Fitting a nanobody to Protein C10

The site on Protein C10 considered here poses a problem of mixed chemistry. Its helices and loops place greasy methionines, leucines and prolines right beside charged arginines and glutamates. A binder must cover the oily parts without stranding a charge away from water or a partner.

The target sequence is: MSHSTNYRTTLITVAANCTAPLSAPPAKPGTVARMQYEMLLARPCELTSDELLRAVERARKGADAAARLFDKPQACLRASPLVKQYGFGLHHDAEARVALVPVECDDYARLLADPDVRKRPGMRSSRN

The starting nanobody is: EVQLVESGGRLVRTGGSLRLSCAASGLTSPYSLDSWFRQAPGKEREVVADITGLGTFTWHADFVKGRFTISRDNAKNTVYLQMNSLKPEDTAVYYCARFVFEYGGQETHWGQGTQVTVSS

The two are predicted to dock like this:
Amino acid sequence: MSHSTNYRTTLITVAANCTAPLSAPPAKPGTVARMQYEMLLARPCELTSDELLRAVERARKGADAAARLFDKPQACLRASPLVKQYGFGLHHDAEARVALVPVECDDYARLLADPDVRKRPGMRSSRN
Amino acid sequence: EVQLVESGGRLVRTGGSLRLSCAASGLTSPYSLDSWFRQAPGKEREVVADITGLGTFTWHADFVKGRFTISRDNAKNTVYLQMNSLKPEDTAVYYCARFVFEYGGQETHWGQGTQVTVSS
Repeated sequence: MSHSTNYRTTLITVAANCTAPLSAPPAKPGTVARMQYEMLLARPCELTSDELLRAVERARKGADAAARLFDKPQACLRASPLVKQYGFGLHHDAEARVALVPVECDDYARLLADPDVRKRPGMRSSRN
Repeated sequence: EVQLVESGGRLVRTGGSLRLSCAASGLTSPYSLDSWFRQAPGKEREVVADITGLGTFTWHADFVKGRFTISRDNAKNTVYLQMNSLKPEDTAVYYCARFVFEYGGQETHWGQGTQVTVSS
């Protein structure tokens, strides 16, 4: 798929400038951040990054917008507010399926220490 | 069609306890996230707590931590919010919401809200 945002066997770590010591779910309904959180909790390890981005686009802007989403390049989940601001890592498995991993959980530490899992930092928030 | 009906909101005194219920119509899905939100006058709606459809993950906002507990009873298709040590700042309309992700799509359902008033 051209313009894919998928990763395989990769943990996107919380951004270096994320000051949150614990994860905190996004609070405001209908935002990109809240919808990504909701979808990843409802179906952990079932959605690829491309599928997640398309599902959020569909929910916010409708099916026509979602169908055209990858007609041009899209930012990957390193740009997600979840890693930039909310203290969640995003684990992509070998089949590129995404799970939400709170920074304070044992699973985050295990994935961070696993040499077979690539690490990519979340992008820094412009608002800090 | 999923429909959500909240109940249990009433006037209680500071320090009191209250349990809210959110009865859902339709089948329980393991692919859901249920939430309680609240909205005080002049404020935006804010998340209070989340629970997954199987009940395997819960989260509570810091401002209610240790006082409120989200839970579910899947046999009754009902989500609860146990509210203890109530404070006047907990006064709000409380809404339940259910996100369901099935068949390659997403549905979000909101209840109509139940009023909780905490008197001094």

Every structure here, and every gain, loss or tie, is computed rather than measured. Residues are numbered sequentially along each chain, not by an antibody scheme. Each trial edits the best design so far, called the template, within its binding loops, CDR1 to CDR3.

What is the binding outcome of L33N+F99W?

Prediction: Greatly impaired binding. In the template, Leu33 in CDR1 rests against the target's Tyr37, Glu38 and Leu41, while Phe99 in CDR3 meets target Glu38, Met39 and Ala42. The variant cannot be placed reliably. Lost hydrophobic contact or crowding by tryptophan could be responsible.

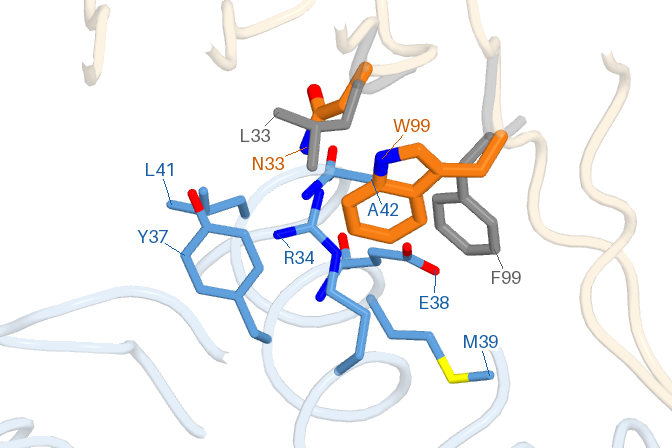
L33N+F99W on the template's pose, with old side chains gray, new ones orange and target residues, including Tyr37, Glu38 and Leu41, blue. Here and below, any dashes link polar atoms that lie close in one sampled model; the text follows the consensus of the predictions, so the two can differ.

What happens to binding if we go with F99D?

Prediction: It gets much weaker, and no dependable binding arrangement emerges. Aspartate removes the ring and would put a negative charge beside the target's Glu38, so lost packing and repulsion are both plausible causes.

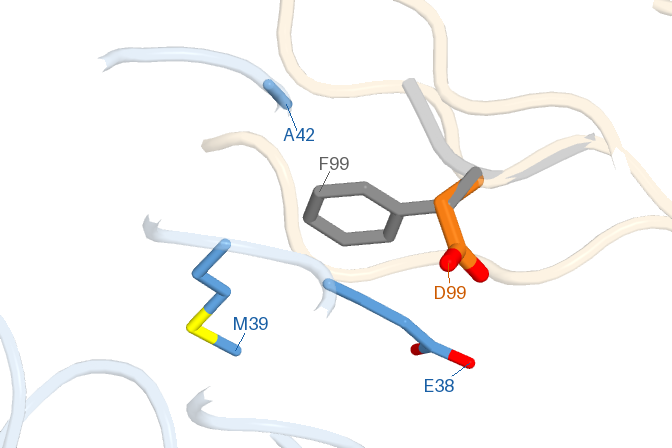
F99D on the template's pose, beside target Glu38, Met39 and Ala42.

Does the Q106Y variant bind better or worse than the template?

Prediction: Far better. Gln106 in CDR3 touches only the target's Met39, whereas tyrosine lies against Met35, Met39 and Ala59 and hydrogen bonds to Glu38. A ring tipped with a hydroxyl seems well suited to a greasy patch bordered by an acid. Q106Y joins the template.

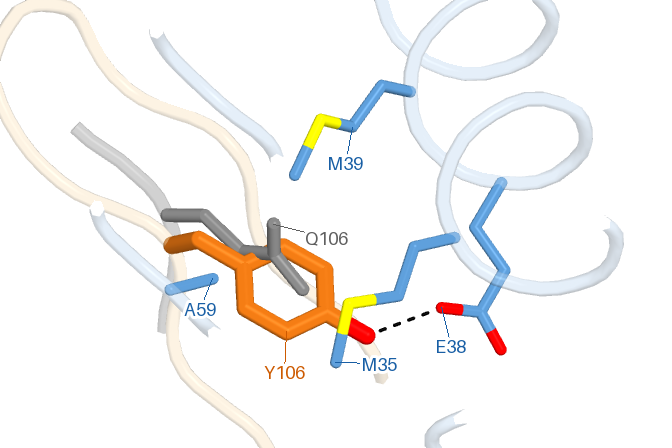
Q106Y with target Met35, Glu38, Met39 and Ala59.

How does L54R+F57Y change affinity for the target?

Prediction: Probably raises it. Neither CDR2 residue holds a steady contact in the current template. Afterwards, Tyr57 leans on the target's Tyr37 and Leu41, while Arg54 only grazes target Ala42 and Pro44. The contacts point toward the tyrosine, but this trial cannot divide the credit. Both edits carry forward.

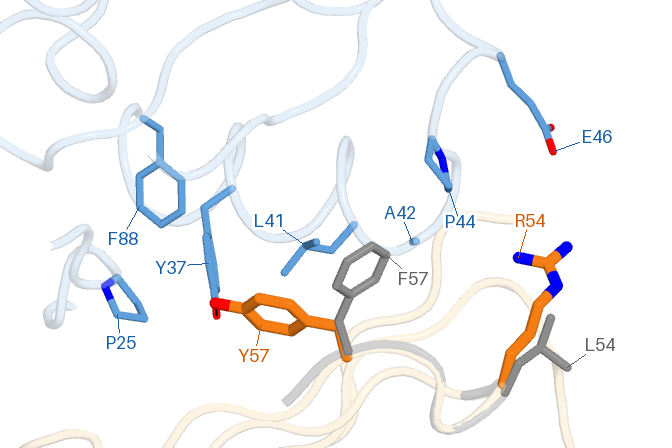
L54R+F57Y with target Tyr37, Leu41, Ala42 and Pro44.

Consider S32N+S35D. Does it raise, lower or preserve binding?

Prediction: Lowers it sharply. In CDR1, position 32 brushes the target's Ala42 either way, and position 35 trades a hydrogen bond with target Arg34 for a salt bridge. These contacts do not explain the loss. One possibility is that a second acid is costly to bury where the binder's Asp50 already pairs with that arginine.

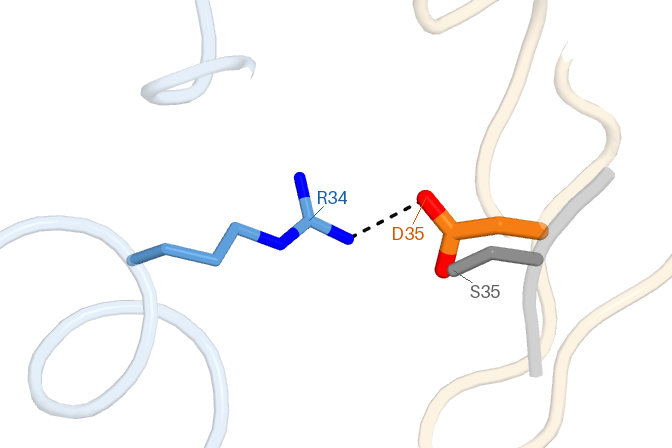
S35D beside target Arg34.

If the S35E+R54N variant were made, would it lose its grip on the target?

Prediction: Yes, its grip would loosen greatly. Glu35 also forms a salt bridge with target Arg34, while Asn54 gives up the arginine's faint contacts. Both acids at position 35 thus accompany large losses, which suggests that charge fits poorly here, though neither is tested alone.

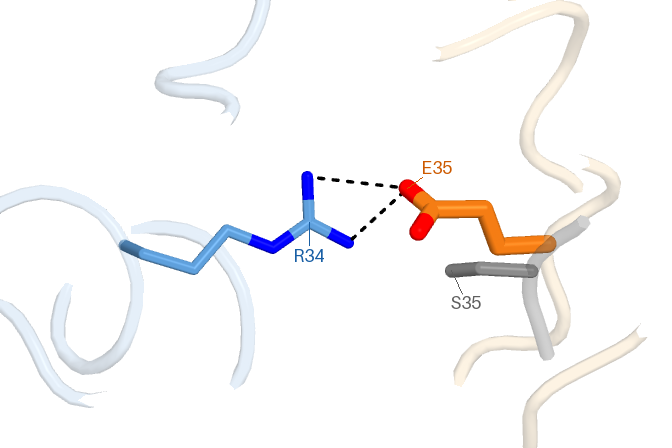
S35E beside target Arg34.

What binding outcome follows from S32G+Y57F?

Prediction: Impaired binding. Gly32 still skims target Ala42. Without its hydroxyl, the ring at 57 keeps contact with target Leu41 but loses Tyr37. That fits a useful role for the binder's tyrosine, although glycine may also loosen CDR1.

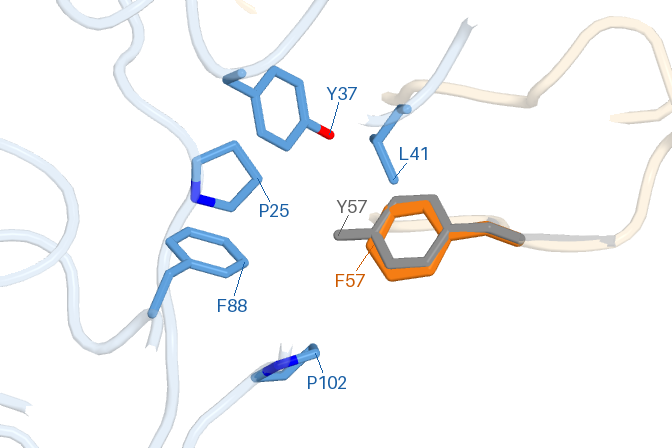
Y57F with target Pro25, Tyr37, Leu41 and Phe88.

What happens to binding with F99R+E102Y?

Prediction: It gets much weaker. In the template's CDR3, Phe99 presses on target Glu38 and Glu102 just reaches target Arg43. The variant has no trustworthy pose. Arginine might seem a natural partner for the target's glutamate, but any such attraction appears unable to offset the cost of these edits.

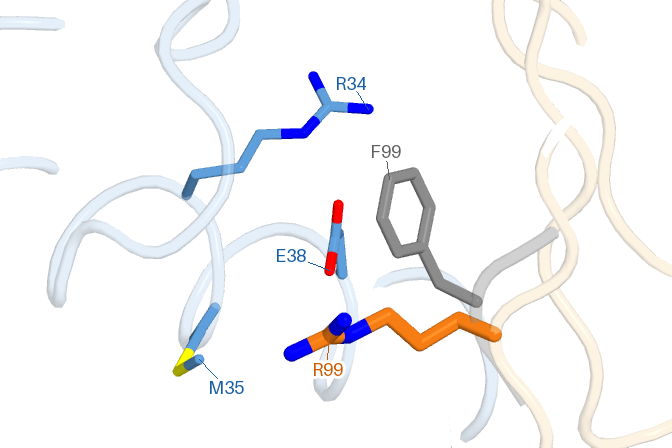
F99R with target Arg34, Met35 and Glu38.

Would L33D+Y57M bind better or worse than the template?

Prediction: Far worse, with no reliable placement. The binder's Leu33 and Tyr57 both cover target Tyr37 and Leu41, so these edits disturb one patch twice. Asp33 might also repel target Glu38, which the leucine touches.

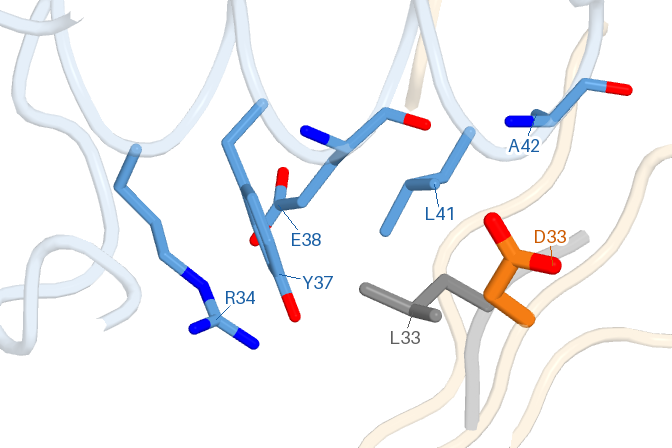
L33D on the template's pose, near target Tyr37, Glu38 and Leu41.

How does L33V change affinity?

Prediction: Probably leaves it about unchanged. The shorter valine loses target Tyr37 but still meets Glu38 and Leu41. A smaller hydrophobic side chain appears to be enough here. The template keeps leucine.

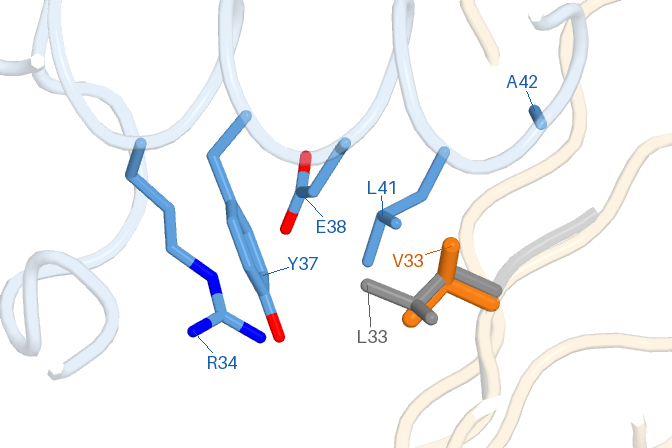
L33V with target Tyr37, Glu38 and Leu41.

Consider E102N+Y106D. Is binding raised, lowered or preserved?

Prediction: Lowered greatly, and the pose becomes uncertain. The binder's Glu102 has only a glancing contact to lose, but Tyr106 covers target Met35, Met39 and Ala59 and bonds to Glu38. An acid in place of that ring is the likelier cause, though the edits are not separated.

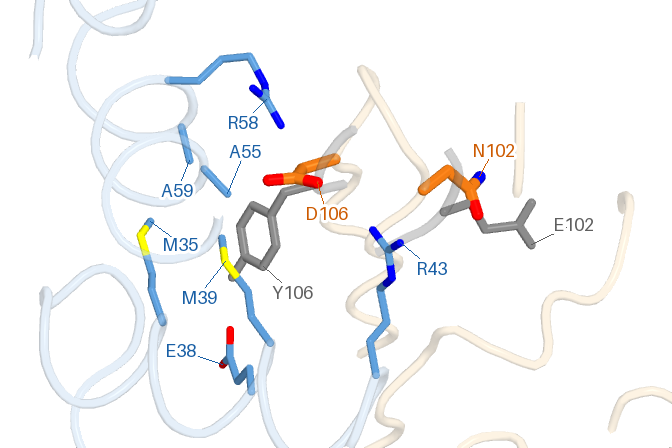
E102N+Y106D with target Met35, Glu38, Met39 and Arg43.

Would a T52L+W59I variant lose its grip?

Prediction: No, its grip stays about the same. In CDR2, Leu52 touches target Leu41 as threonine does, and Ile59 meets target Ser23, Ala24 and Pro25, where tryptophan meets only Pro25. The binder's Val47 gains contact with that proline and a backbone hydrogen bond to target Ala27, while binder Leu33 loses target Tyr37. The rearrangement brings no clear benefit, and neither edit is kept.

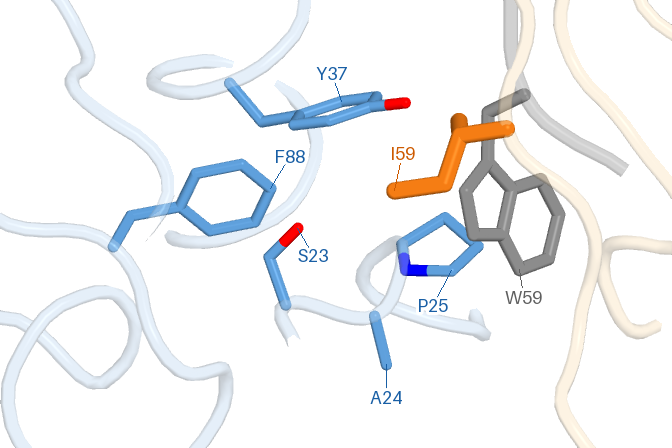
W59I with target Ser23, Ala24 and Pro25.

What is the binding outcome of S32R?

Prediction: Essentially unchanged binding. Arginine, like serine, only brushes target Ala42, suggesting that this side chain sits at the fringe of the interface. Ser32 stays.

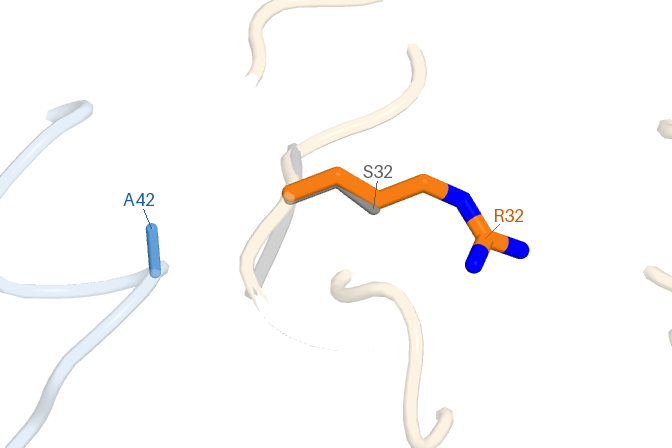
S32R beside target Ala42.

What happens if we go with T52Q+F101L?

Prediction: Binding improves. Gln52 keeps threonine's contact with target Leu41 and adds a hydrogen bond to its backbone. In CDR3, Leu101 loses the phenylalanine's contact with target Ala55 but retains Met39, Arg43 and Leu47, along with a backbone hydrogen bond to Arg43. The binder's Glu102 also gains a salt bridge to that arginine. Both edits enter the template.

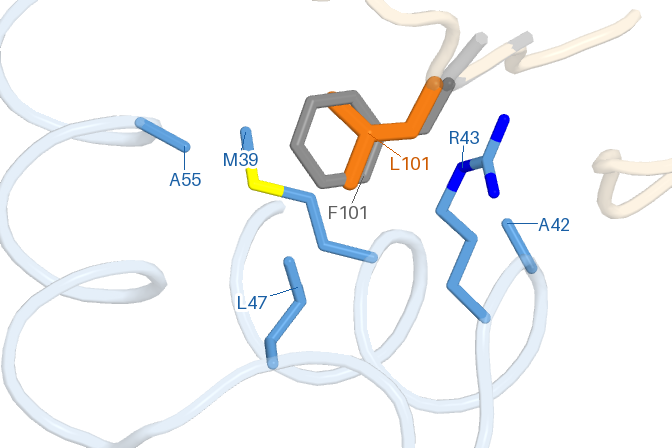
F101L with target Met39, Arg43, Leu47 and Ala55.

Does Q52T bind better or worse than the template?

Prediction: Worse. Restoring threonine keeps the contact with target Leu41 but removes the bond to its backbone, and the binder's Tyr57 loses both its packing and its hydrogen bond with target Tyr37. This reversal isolates a contribution from glutamine, whose longer reach may help seat CDR2.

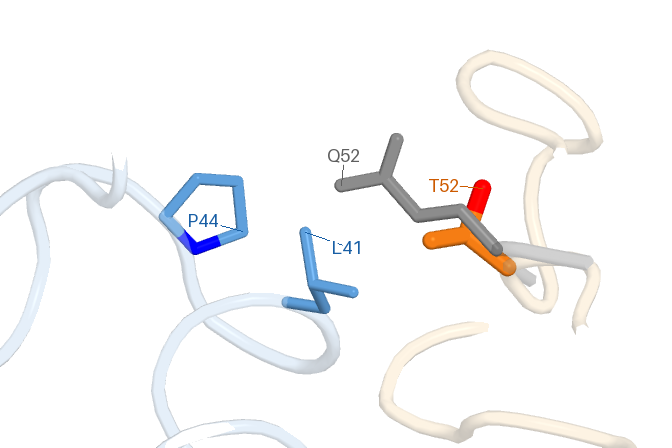
Q52T with target Leu41 and Pro44.

How does S35Q+Q52Y change affinity?

Prediction: Probably lowers it a great deal, and no convincing pose remains. The edits replace two hydrogen bonding residues, Ser35 facing target Arg34 and Gln52 facing the backbone of target Leu41. Both replacements are larger, so crowding is plausible. Since glutamine is neutral, size may explain the losses involving position 35 better than charge alone.

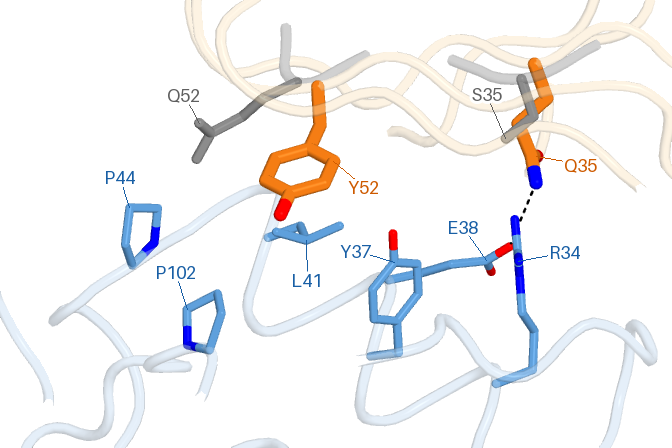
S35Q+Q52Y with target Arg34, Tyr37 and Leu41.

The best design overall carries T52Q+L54R+F57Y+F101L+Q106Y. It has a confidently modelled interface and is predicted to bind far better than the starting nanobody.

Its sequence is: EVQLVESGGRLVRTGGSLRLSCAASGLTSPYSLDSWFRQAPGKEREVVADIQGRGTYTWHADFVKGRFTISRDNAKNTVYLQMNSLKPEDTAVYYCARFVLEYGGYETHWGQGTQVTVSS

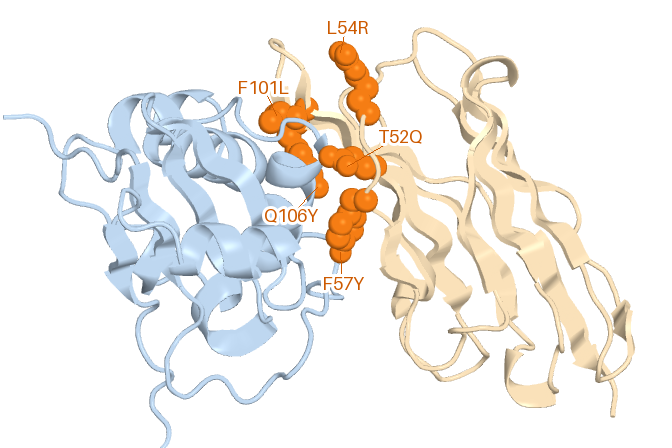
The whole final complex, with the target pale blue, the binder pale orange and side chains that differ from the start as orange spheres.

Against this target, the predictions favor side chains that pack and hydrogen bond at once. The clearest case is binder Tyr106, which covers the target's Met35 and Met39 while bonding to Glu38. Binder Gln52 does both jobs at target Leu41, and Tyr57 does both at target Tyr37, though it is never tested alone.

Around these, the predictions favor leucine or valine at binder position 33, phenylalanine at 99 and a hydrophobic residue such as leucine at 101. The target's Arg34 appears well served by the binder's small Ser35 and its Asp50, and target Arg43 by binder Glu102. Binder positions 32 and 59 seem to allow some variation.

The predictions discourage acids at binder positions 33, 99 and 106, all close to target Glu38, as well as tryptophan or arginine at 99 and larger or acidic residues at 35. Most of these warnings rest on paired edits, but they show that a new salt bridge is no guarantee of better predicted binding.